# Refining a minibinder against Matrilin-4

The target is Matrilin-4 from Sordariales, possibly a single domain of it: MAIPIASVGANRDVAEAIRNLLLPEYDVTHTCLDIGTALSELPAICSGQLETEISSGLGTNVERPISERLPPRAIVFGGGVPDDQVVAVTGVVHATAPNVKTVRVTREDIASAGADGPNPEVITEVLRKKLSEISL

The starting design is a 92-residue minibinder: SIERLIERFKRVYDEAKNGDGSDEELIEKLGEMYKEVLEMLAELAKEEEEEDEEAEEEINTLAHLRHRIVLLLKIILERREEEEEEEDEFFF

The predicted pose of the binder on its target:
Amino acid sequence: MAIPIASVGANRDVAEAIRNLLLPEYDVTHTCLDIGTALSELPAICSGQLETEISSGLGTNVERPISERLPPRAIVFGGGVPDDQVVAVTGVVHATAPNVKTVRVTREDIASAGADGPNPEVITEVLRKKLSEISL
Amino acid sequence: SIERLIERFKRVYDEAKNGDGSDEELIEKLGEMYKEVLEMLAELAKEEEEEDEEAEEEINTLAHLRHRIVLLLKIILERREEEEEEEDEFFF
């Protein structure tokens, strides 16, 4: 059974590739591609408002009946998401869902893994390691 | 109180509009107010079961304030992103 997670990213194509590559262990059910929707949609879905709109159209919940949806147990942030946005989203999510974990991939992480730029396979490898190190 | 939260929001709004104070401080204050609003909404939800008309009005006021806080956060964060040259098209 895949672990439901949410993601925040800046690039649609990379976010979609990451979603596909994280299967079967992690199911990216809800992706936000901008700060405005992340601030409104993620607190709602993480607190159990499972009918929350997926404005990006990206995430496996788009095709999932509401009765089958599960709240995300973690939020993953892409390296293109500025630090202040990570802090703000984390703050509003934790105000209503304090047990949701957060994971961030940094440019330093990607460089340490041997890539010079956005490589979905390298990003996924970093994410899998970080997700495996937290209690979900 | 709700009145205190509204007054604090008005001050933060004015600071953001006038460019006073640091954006980091404004973002932190908005996060604190957001949490306070949610705590008050949770408390009022218990009182709503008693069909308290005043509680219903307070819930509506807090829901509106919650929305305004999120909108101001969005505005501040988006303008900060615009001031930085974007290279994040190459990253997740």
């Amino acid at each position: 059974m895949a672990i439901p997670i949410a993601s925040v990213g800046a690039n649609r194509d990379v976010a979609e590739a990451i979603r596909n590559l994280l299967l079967p262990e992690y199911d990216v059910t809800h992706t936000c591609l901008d700060i405005g929707t992340a601030l409104s949609e993620l607190p709602a879905i993480c607190s159990g408002q499972l009918e929350t709109e997926i404005s990006s159209g990206l995430g496996t919940n788009v095709e999932r009946p509401i009765s089958e949806r599960l709240p995300p147990r973690a939020i993953v942030f892409g390296g293109g998401v500025p630090d202040d946005q990570v802090v703000a989203v984390t703050g509003v999510v934790h105000a209503t869902a304090p047990n949701v974990k957060t994971v961030r991939v940094t440019r330093e992480d990607i460089a340490s893994a041997g890539a010079d730029g956005p490589n979905p396979e390298v990003i996924t490898e970093v994410l899998r390691k970080k997700l495996s190190e937290i209690s979900l | 109180s709700i009145e205190r939260l509204i007054e604090r929001f008005k001050r933060v709004y004015d600071e953001a509009k006038n460019g006073d104070g640091s954006d980091e401080e404004l973002i932190e204050k908005l996060g604190e107010m957001y949490k306070e609003v949610l705590e008050m909404l949770a408390e009022l939800a218990k009182e709503e079961e008693e069909e308290d008309e005043e509680a219903e009005e307070e819930i509506n006021t807090l829901a509106h304030l919650r929305h305004r806080i999120v909108l101001l956060l969005k505005i501040i964060l988006e303008r900060r992103e615009e001031e930085e040259e974007e290279e994040d098209e190459f990253f997740f």

The binder's second helix meets target Val92, Ala95 and Thr96. Its third helix crosses the hydrophobic target residues Ile35 and Leu39 and passes the polar Asp84 and Gln85, while its phenylalanine-rich tail reaches toward target Phe77, Arg107 and Pro118. Every structure and outcome here is computed, and none has experimental confirmation.

Each candidate mutates the running best, which at first is the starting design.

## The helical face and the aromatic tail

Should Tyr34 to Phe and Glu89 to Asp be adopted, the target is predicted to be held far more weakly. Tyr34 rests against target Val92 and Ala95, while Glu89 only grazes target Asn11. The candidate loses a hydroxyl and shortens an acidic side chain, but it cannot be placed reliably, so the cause stays open.

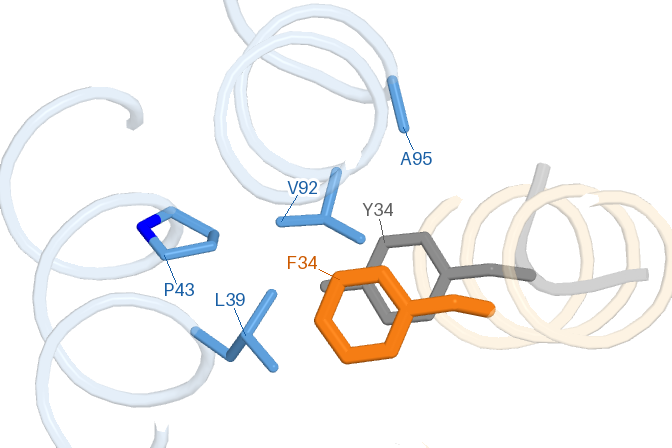
Tyr34 to Phe near target Leu39, Pro43, Val92 and Ala95, with the old side chain gray, the new one orange and target residues blue. In every panel, a dashed line is a polar contact in that particular model; the text follows the consensus of the predictions, so the two can differ.

For Glu78 to Asp with Phe91 to Ala, the model expects binding to fall sharply. Glu78 leans on target Ile35, close to the like charge of target Asp34, and Phe91 lies against target Arg107. No dependable complex emerges. Both mutations remove carbon surface, so lost packing is plausible at either position.

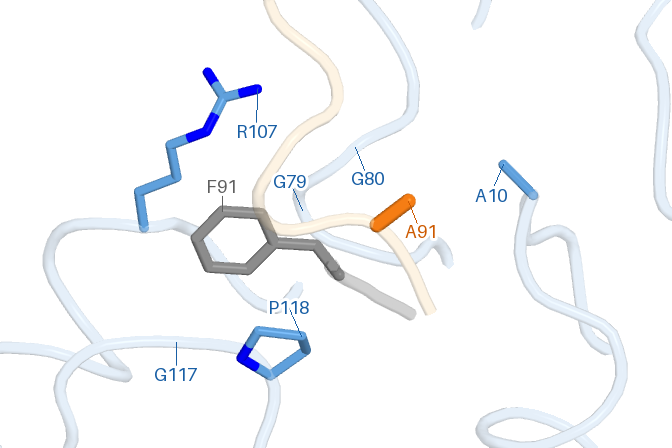
Phe91 to Ala near target Gly79, Arg107 and Pro118.

The binder bearing Val70 to Leu and Phe91 to Leu is predicted to stick better than the running best. Position 70 trades packing against target Leu39 for light contact with target Leu39 and Val92. Position 91 moves from target Arg107 to Gly79, and binder Glu81 gains contact with target Pro82. Neither mutation can be credited alone, and both are carried forward.

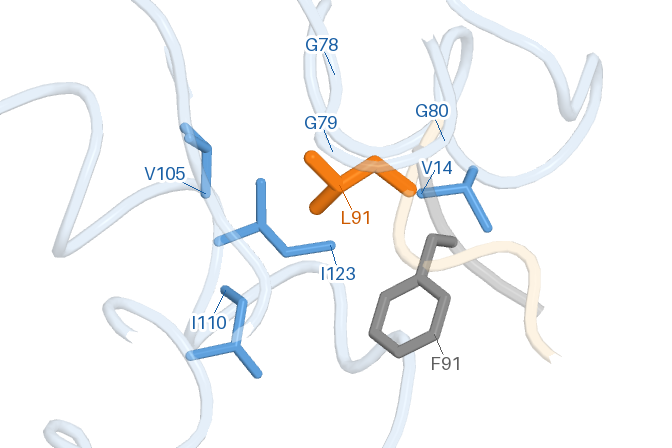
Phe91 to Leu near target Val14, Gly79 and Ile110.

With Lys74 to Ala, the computed verdict is improved binding. Lysine presses against target Gly36, whereas alanine just brushes target Ile35, Gly36 and Leu39. Binder Leu73 now settles onto target Leu39, suggesting that removing a long, charged side chain lets the helix fit this nonpolar patch better. Ala74 joins the running best.

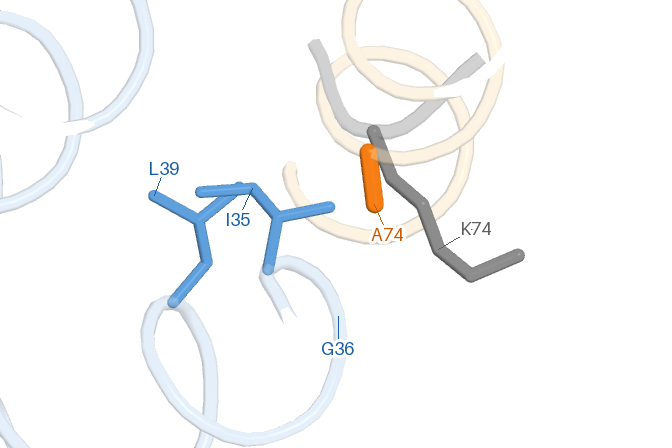
Lys74 to Ala beside target Ile35, Gly36 and Leu39.

A look at Asp88 to Met shows predicted binding about unchanged. Aspartate forms a salt bridge with target Arg107, while methionine finds no lasting partner. That bridge apparently adds little, as often happens when water competes for the charges. Asp88 stays.

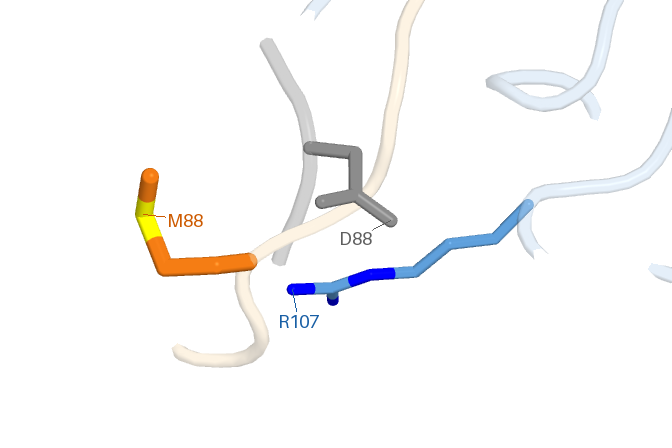
Asp88 to Met beside target Arg107.

## The second helix and the far end of the third

Should Leu38 to Gln, Leu70 to Phe and Phe92 to Tyr be adopted, a far weaker hold is expected. Beforehand, Leu38 sits against target Ala95 and Thr96, Leu70 skims target Leu39, Ser40 and Val92, and Phe92 nestles among target residues including Ile18, Val76 and Phe77. The candidate's placement is uncertain. Added polarity or bulk could be responsible, but the effects cannot be separated.

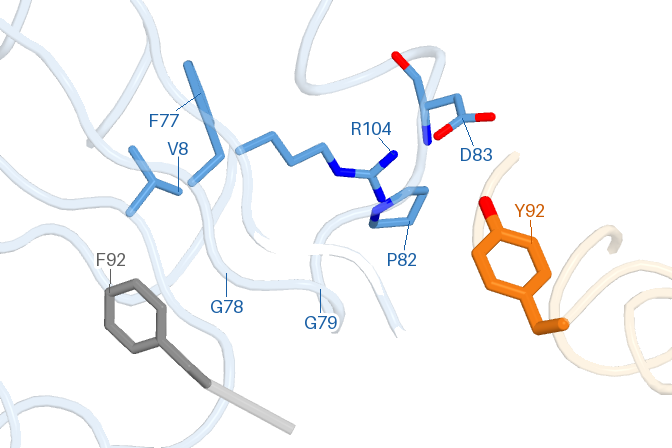
Phe92 to Tyr, laid onto the earlier design's pose, near target Phe77, Gly78 and Arg104.

For Leu38 to Tyr, the model expects binding to fall. Both side chains contact target Ala95 and Thr96, and binder Tyr34 and Leu70 even gain packing against target Thr96 and Val92, respectively. The contacts do not explain the loss, although a rigid ring may fit less comfortably than an aliphatic chain.

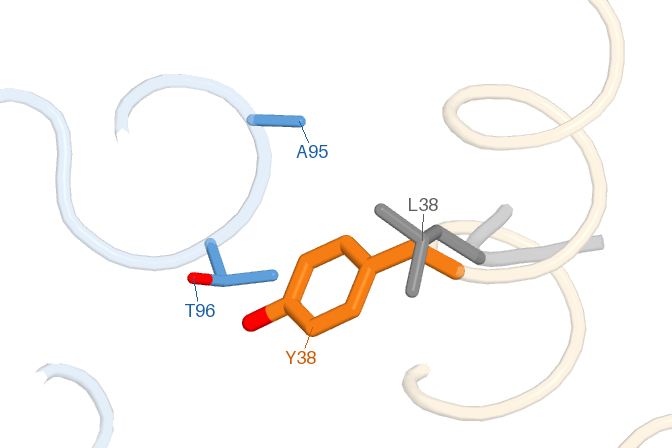
Leu38 to Tyr against target Ala95 and Thr96.

The binder bearing Leu38 to Met, Glu84 to Arg and Phe90 to Asn is predicted to stick better than the running best. Methionine keeps contact with target Thr96 but not Ala95, and asparagine gives up a faint contact with target Pro118. Binder Glu84 puts a negative charge beside target Asp84, whereas arginine forms a salt bridge there and lies against target Pro82. Turning repulsion into attraction is a plausible explanation, though it is not tested alone. All three mutations are carried forward.

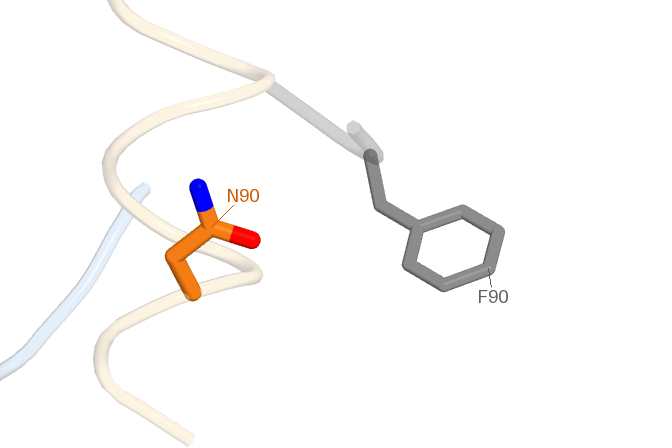
Phe90 to Asn, with the old binder laid onto the new pose and no target residue close enough to draw.

With Gly31 to Ile, Glu89 to Lys and Leu91 to Trp, the computed verdict is little change. None of the original residues has a steady partner in the running best. Ile31 now reaches target Val87, Ala88 and Gly91, and Lys89 grazes target Ala10 and Asn11. Trp91 lies against target Arg107, Ile110, Gly117 and Pro118, and its backbone hydrogen-bonds to that of target Asn11. A broader interface need not be a better one, and the mutations are set aside.

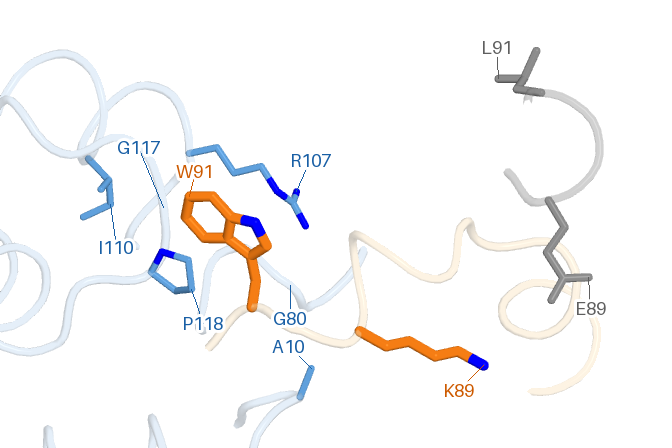
Leu91 to Trp and Glu89 to Lys near target Ala10, Arg107 and Pro118, with the old binder laid onto the new pose.

## Around target Ile35, Pro82 and Asp84

A look at Lys35 to Ala with Glu78 to Ile shows no real movement in predicted binding. Binder position 35 skims target Ala95 either way. Isoleucine keeps the contact with target Ile35 and removes the like charge near target Asp34, but the binder also shifts, perhaps offsetting any benefit. Neither mutation is kept.

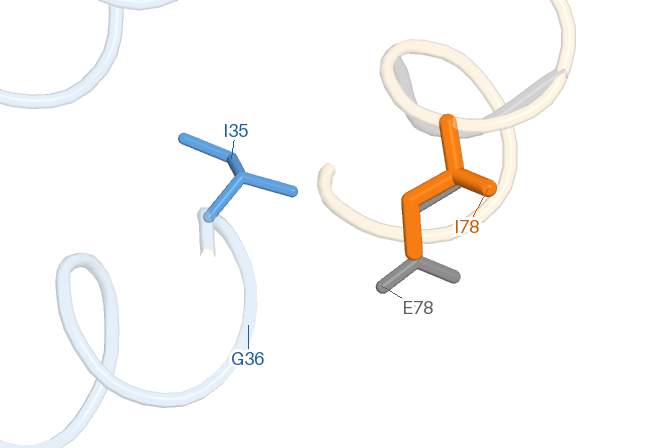
Glu78 to Ile beside target Ile35 and Gly36.

Should Glu78 to Asp, Glu81 to Ile and Arg84 to Lys be adopted, the target is predicted to be held more weakly. The shorter Asp78 scarcely reaches target Ile35. Ile81 still meets target Pro82 but loses the hydrogen bond to target Gln85. Lys84, though positive, keeps neither arginine's salt bridge nor its packing. Together these losses seem to outweigh new contacts in the tail.

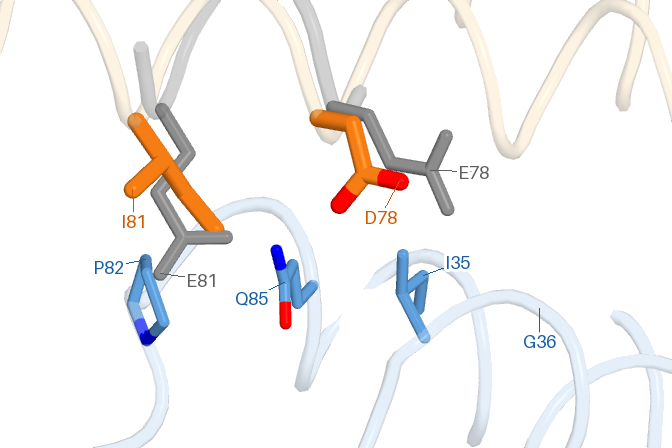
Glu78 to Asp and Glu81 to Ile near target Ile35, Pro82 and Gln85.

For Leu73 to Val, Leu77 to Tyr and Arg84 to Thr, the model expects binding to fall steeply. In the running best, Leu73 covers target Leu39, Leu77 fits against target Ile35, Asp84 and Gln85, and Arg84 pairs with target Asp84. With all three reshaped, no trustworthy arrangement appears, and no single mutation can be blamed.

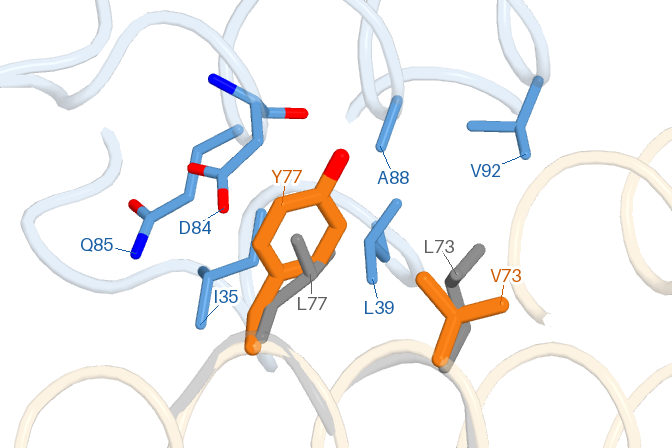
Leu77 to Tyr and Leu73 to Val, laid onto the earlier design's pose, near target Ile35, Leu39, Asp84 and Gln85.

## The tail and the polar rim

The binder bearing Glu86 to Asp and Asp88 to Asn is predicted to stick about as well as the running best. Neither position engages the target consistently before or after, which probably explains the indifference. The running best stands.

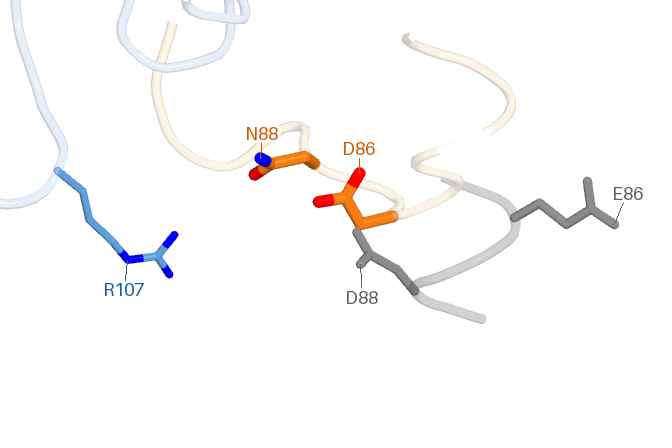
Asp88 to Asn and Glu86 to Asp near target Arg107, with the old binder laid onto the new pose.

With Glu86 to Asp and Leu91 to Trp, computed binding stays about level. Position 86 remains unengaged, while tryptophan, unlike leucine, reaches target Arg107, Ile110, Gly117 and Pro118. Covering this patch again brings no evident advantage, and neither mutation is kept.

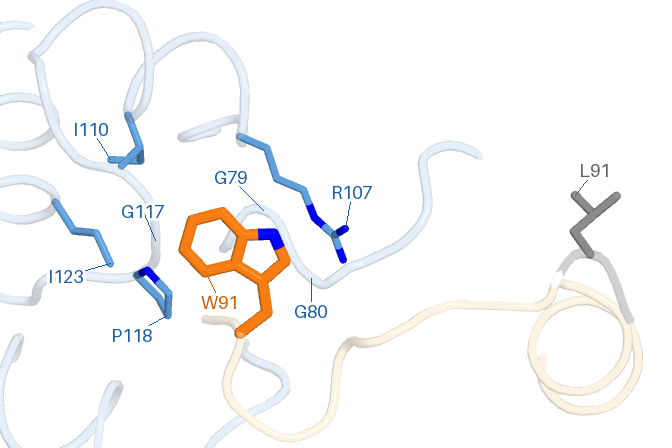
Leu91 to Trp near target Arg107, Ile110 and Pro118, with the old binder laid onto the new pose.

A look at Glu24 to Lys with Glu81 to Ala finds predicted binding much the same. Position 24 has no steady partner in either form. Alanine loses the hydrogen bond to target Gln85 and only brushes target Pro82, suggesting that Glu81's contacts are dispensable. The running best is unchanged.

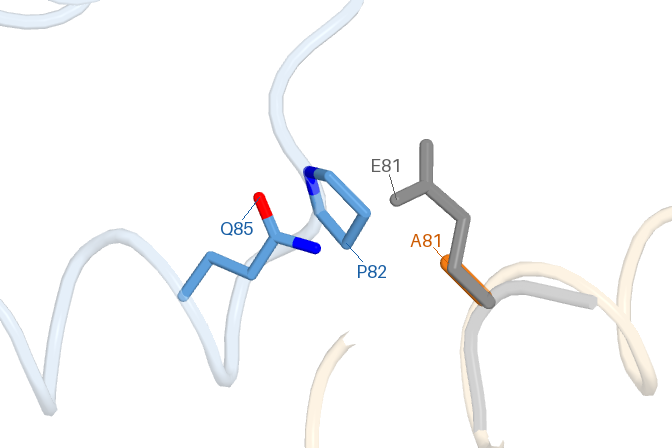
Glu81 to Ala beside target Pro82 and Gln85.

## The nonpolar face of the target helices

Should Leu70 to Lys and Leu73 to Tyr be adopted, a much weaker hold is predicted. Both leucines rest on target Leu39. Lys70 makes only glancing contact with target Leu39, Ser40 and Val92, while Tyr73 spreads across target Leu39, Ala88 and Val92. A charge or a bulky, hydroxyl-bearing ring may be costly on this greasy surface, though their shares are unknown.

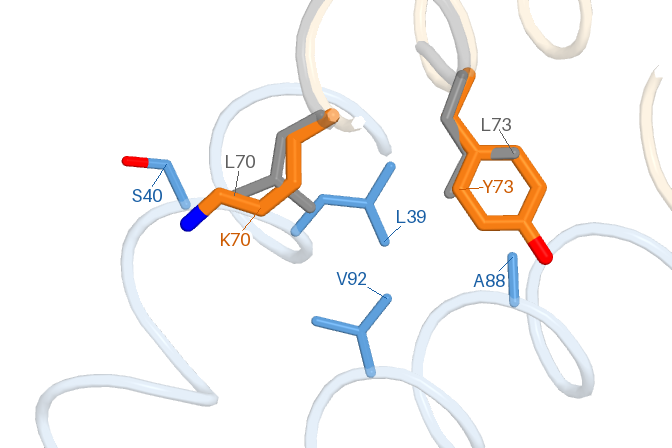
Leu73 to Tyr and Leu70 to Lys near target Leu39, Ser40, Ala88 and Val92.

For Lys35 to Phe with Met38 to Tyr, the model expects binding to fall. Phenylalanine firms up lysine's light contact with target Ala95, and tyrosine meets target Ala95 and Thr96 where methionine meets only the latter. The loss despite added contact echoes the earlier Tyr38 candidate, although Phe35 may also contribute.

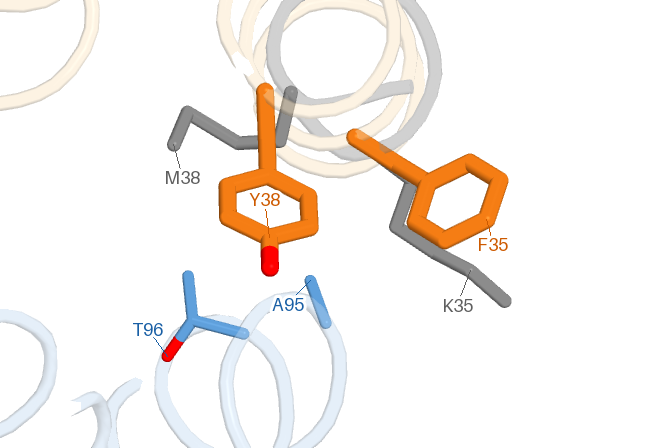
Met38 to Tyr and Lys35 to Phe against target Ala95 and Thr96.

The binder bearing Leu77 to Ile is predicted to stick far worse than the running best. Leucine fits against target Ile35, Asp84 and Gln85, whereas the isoleucine candidate finds no convincing placement. The two side chains match in size and are similarly hydrophobic, so shape probably matters: isoleucine branches closer to the backbone and is also somewhat less suited to a helix.

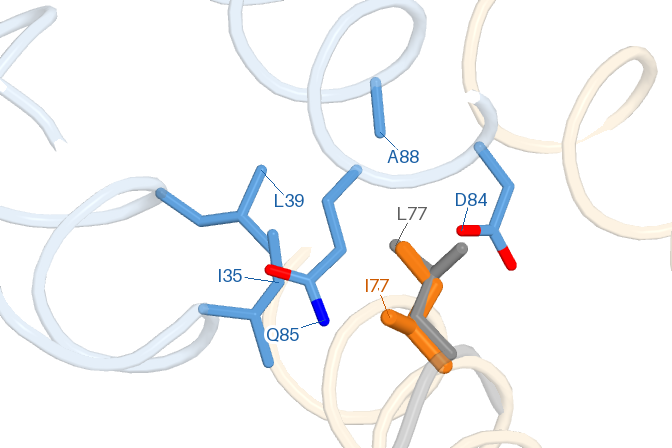
Leu77 to Ile near target Ile35, Asp84, Gln85 and Ala88.

## The whole interface

The best design overall carries Leu38 to Met, Val70 to Leu, Lys74 to Ala, Glu84 to Arg, Phe90 to Asn and Phe91 to Leu. It is predicted to bind far better than the start, with a confidently modelled interface.

Its sequence is: SIERLIERFKRVYDEAKNGDGSDEELIEKLGEMYKEVMEMLAELAKEEEEEDEEAEEEINTLAHLRHRILLLLAIILERREEEREEEDENLF

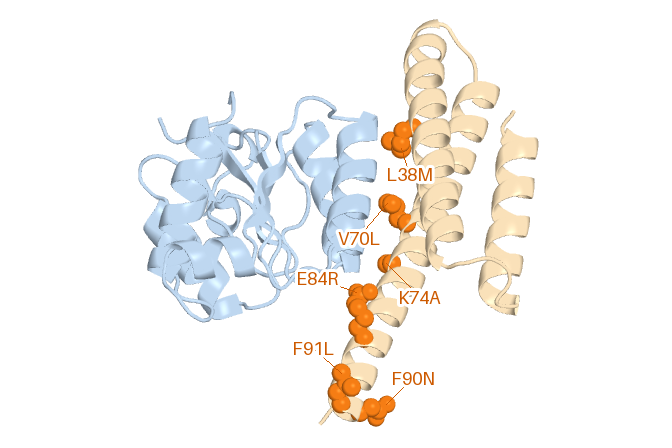
The final complex, with the target pale blue, the binder pale orange and side chains that differ from the start as orange spheres.

The predictions favor an aliphatic stripe along the binder's third helix, with Leu70 and Leu73 over target Leu39, a small alanine at 74, and Leu77 against target Ile35, Asp84 and Gln85. Single mutations support the choices at 74 and 77 most directly. On the second helix, the favored design keeps Tyr34 against target Val92 and Ala95, with a flexible, nonpolar side chain at 38 beside target Thr96. At the polar rim, binder Arg80 and Arg84 complement target Asp84.

The predictions argue against isoleucine at 77 and tyrosine at 38. More tentatively, since those mutations come in combinations, they discourage charges or rings at 70 and 73, aspartate at 78, and replacing Arg84. Extra tail contacts around target Arg107 and Pro118 offer little expected gain, so shape and charge matching along the target's helices deserve priority.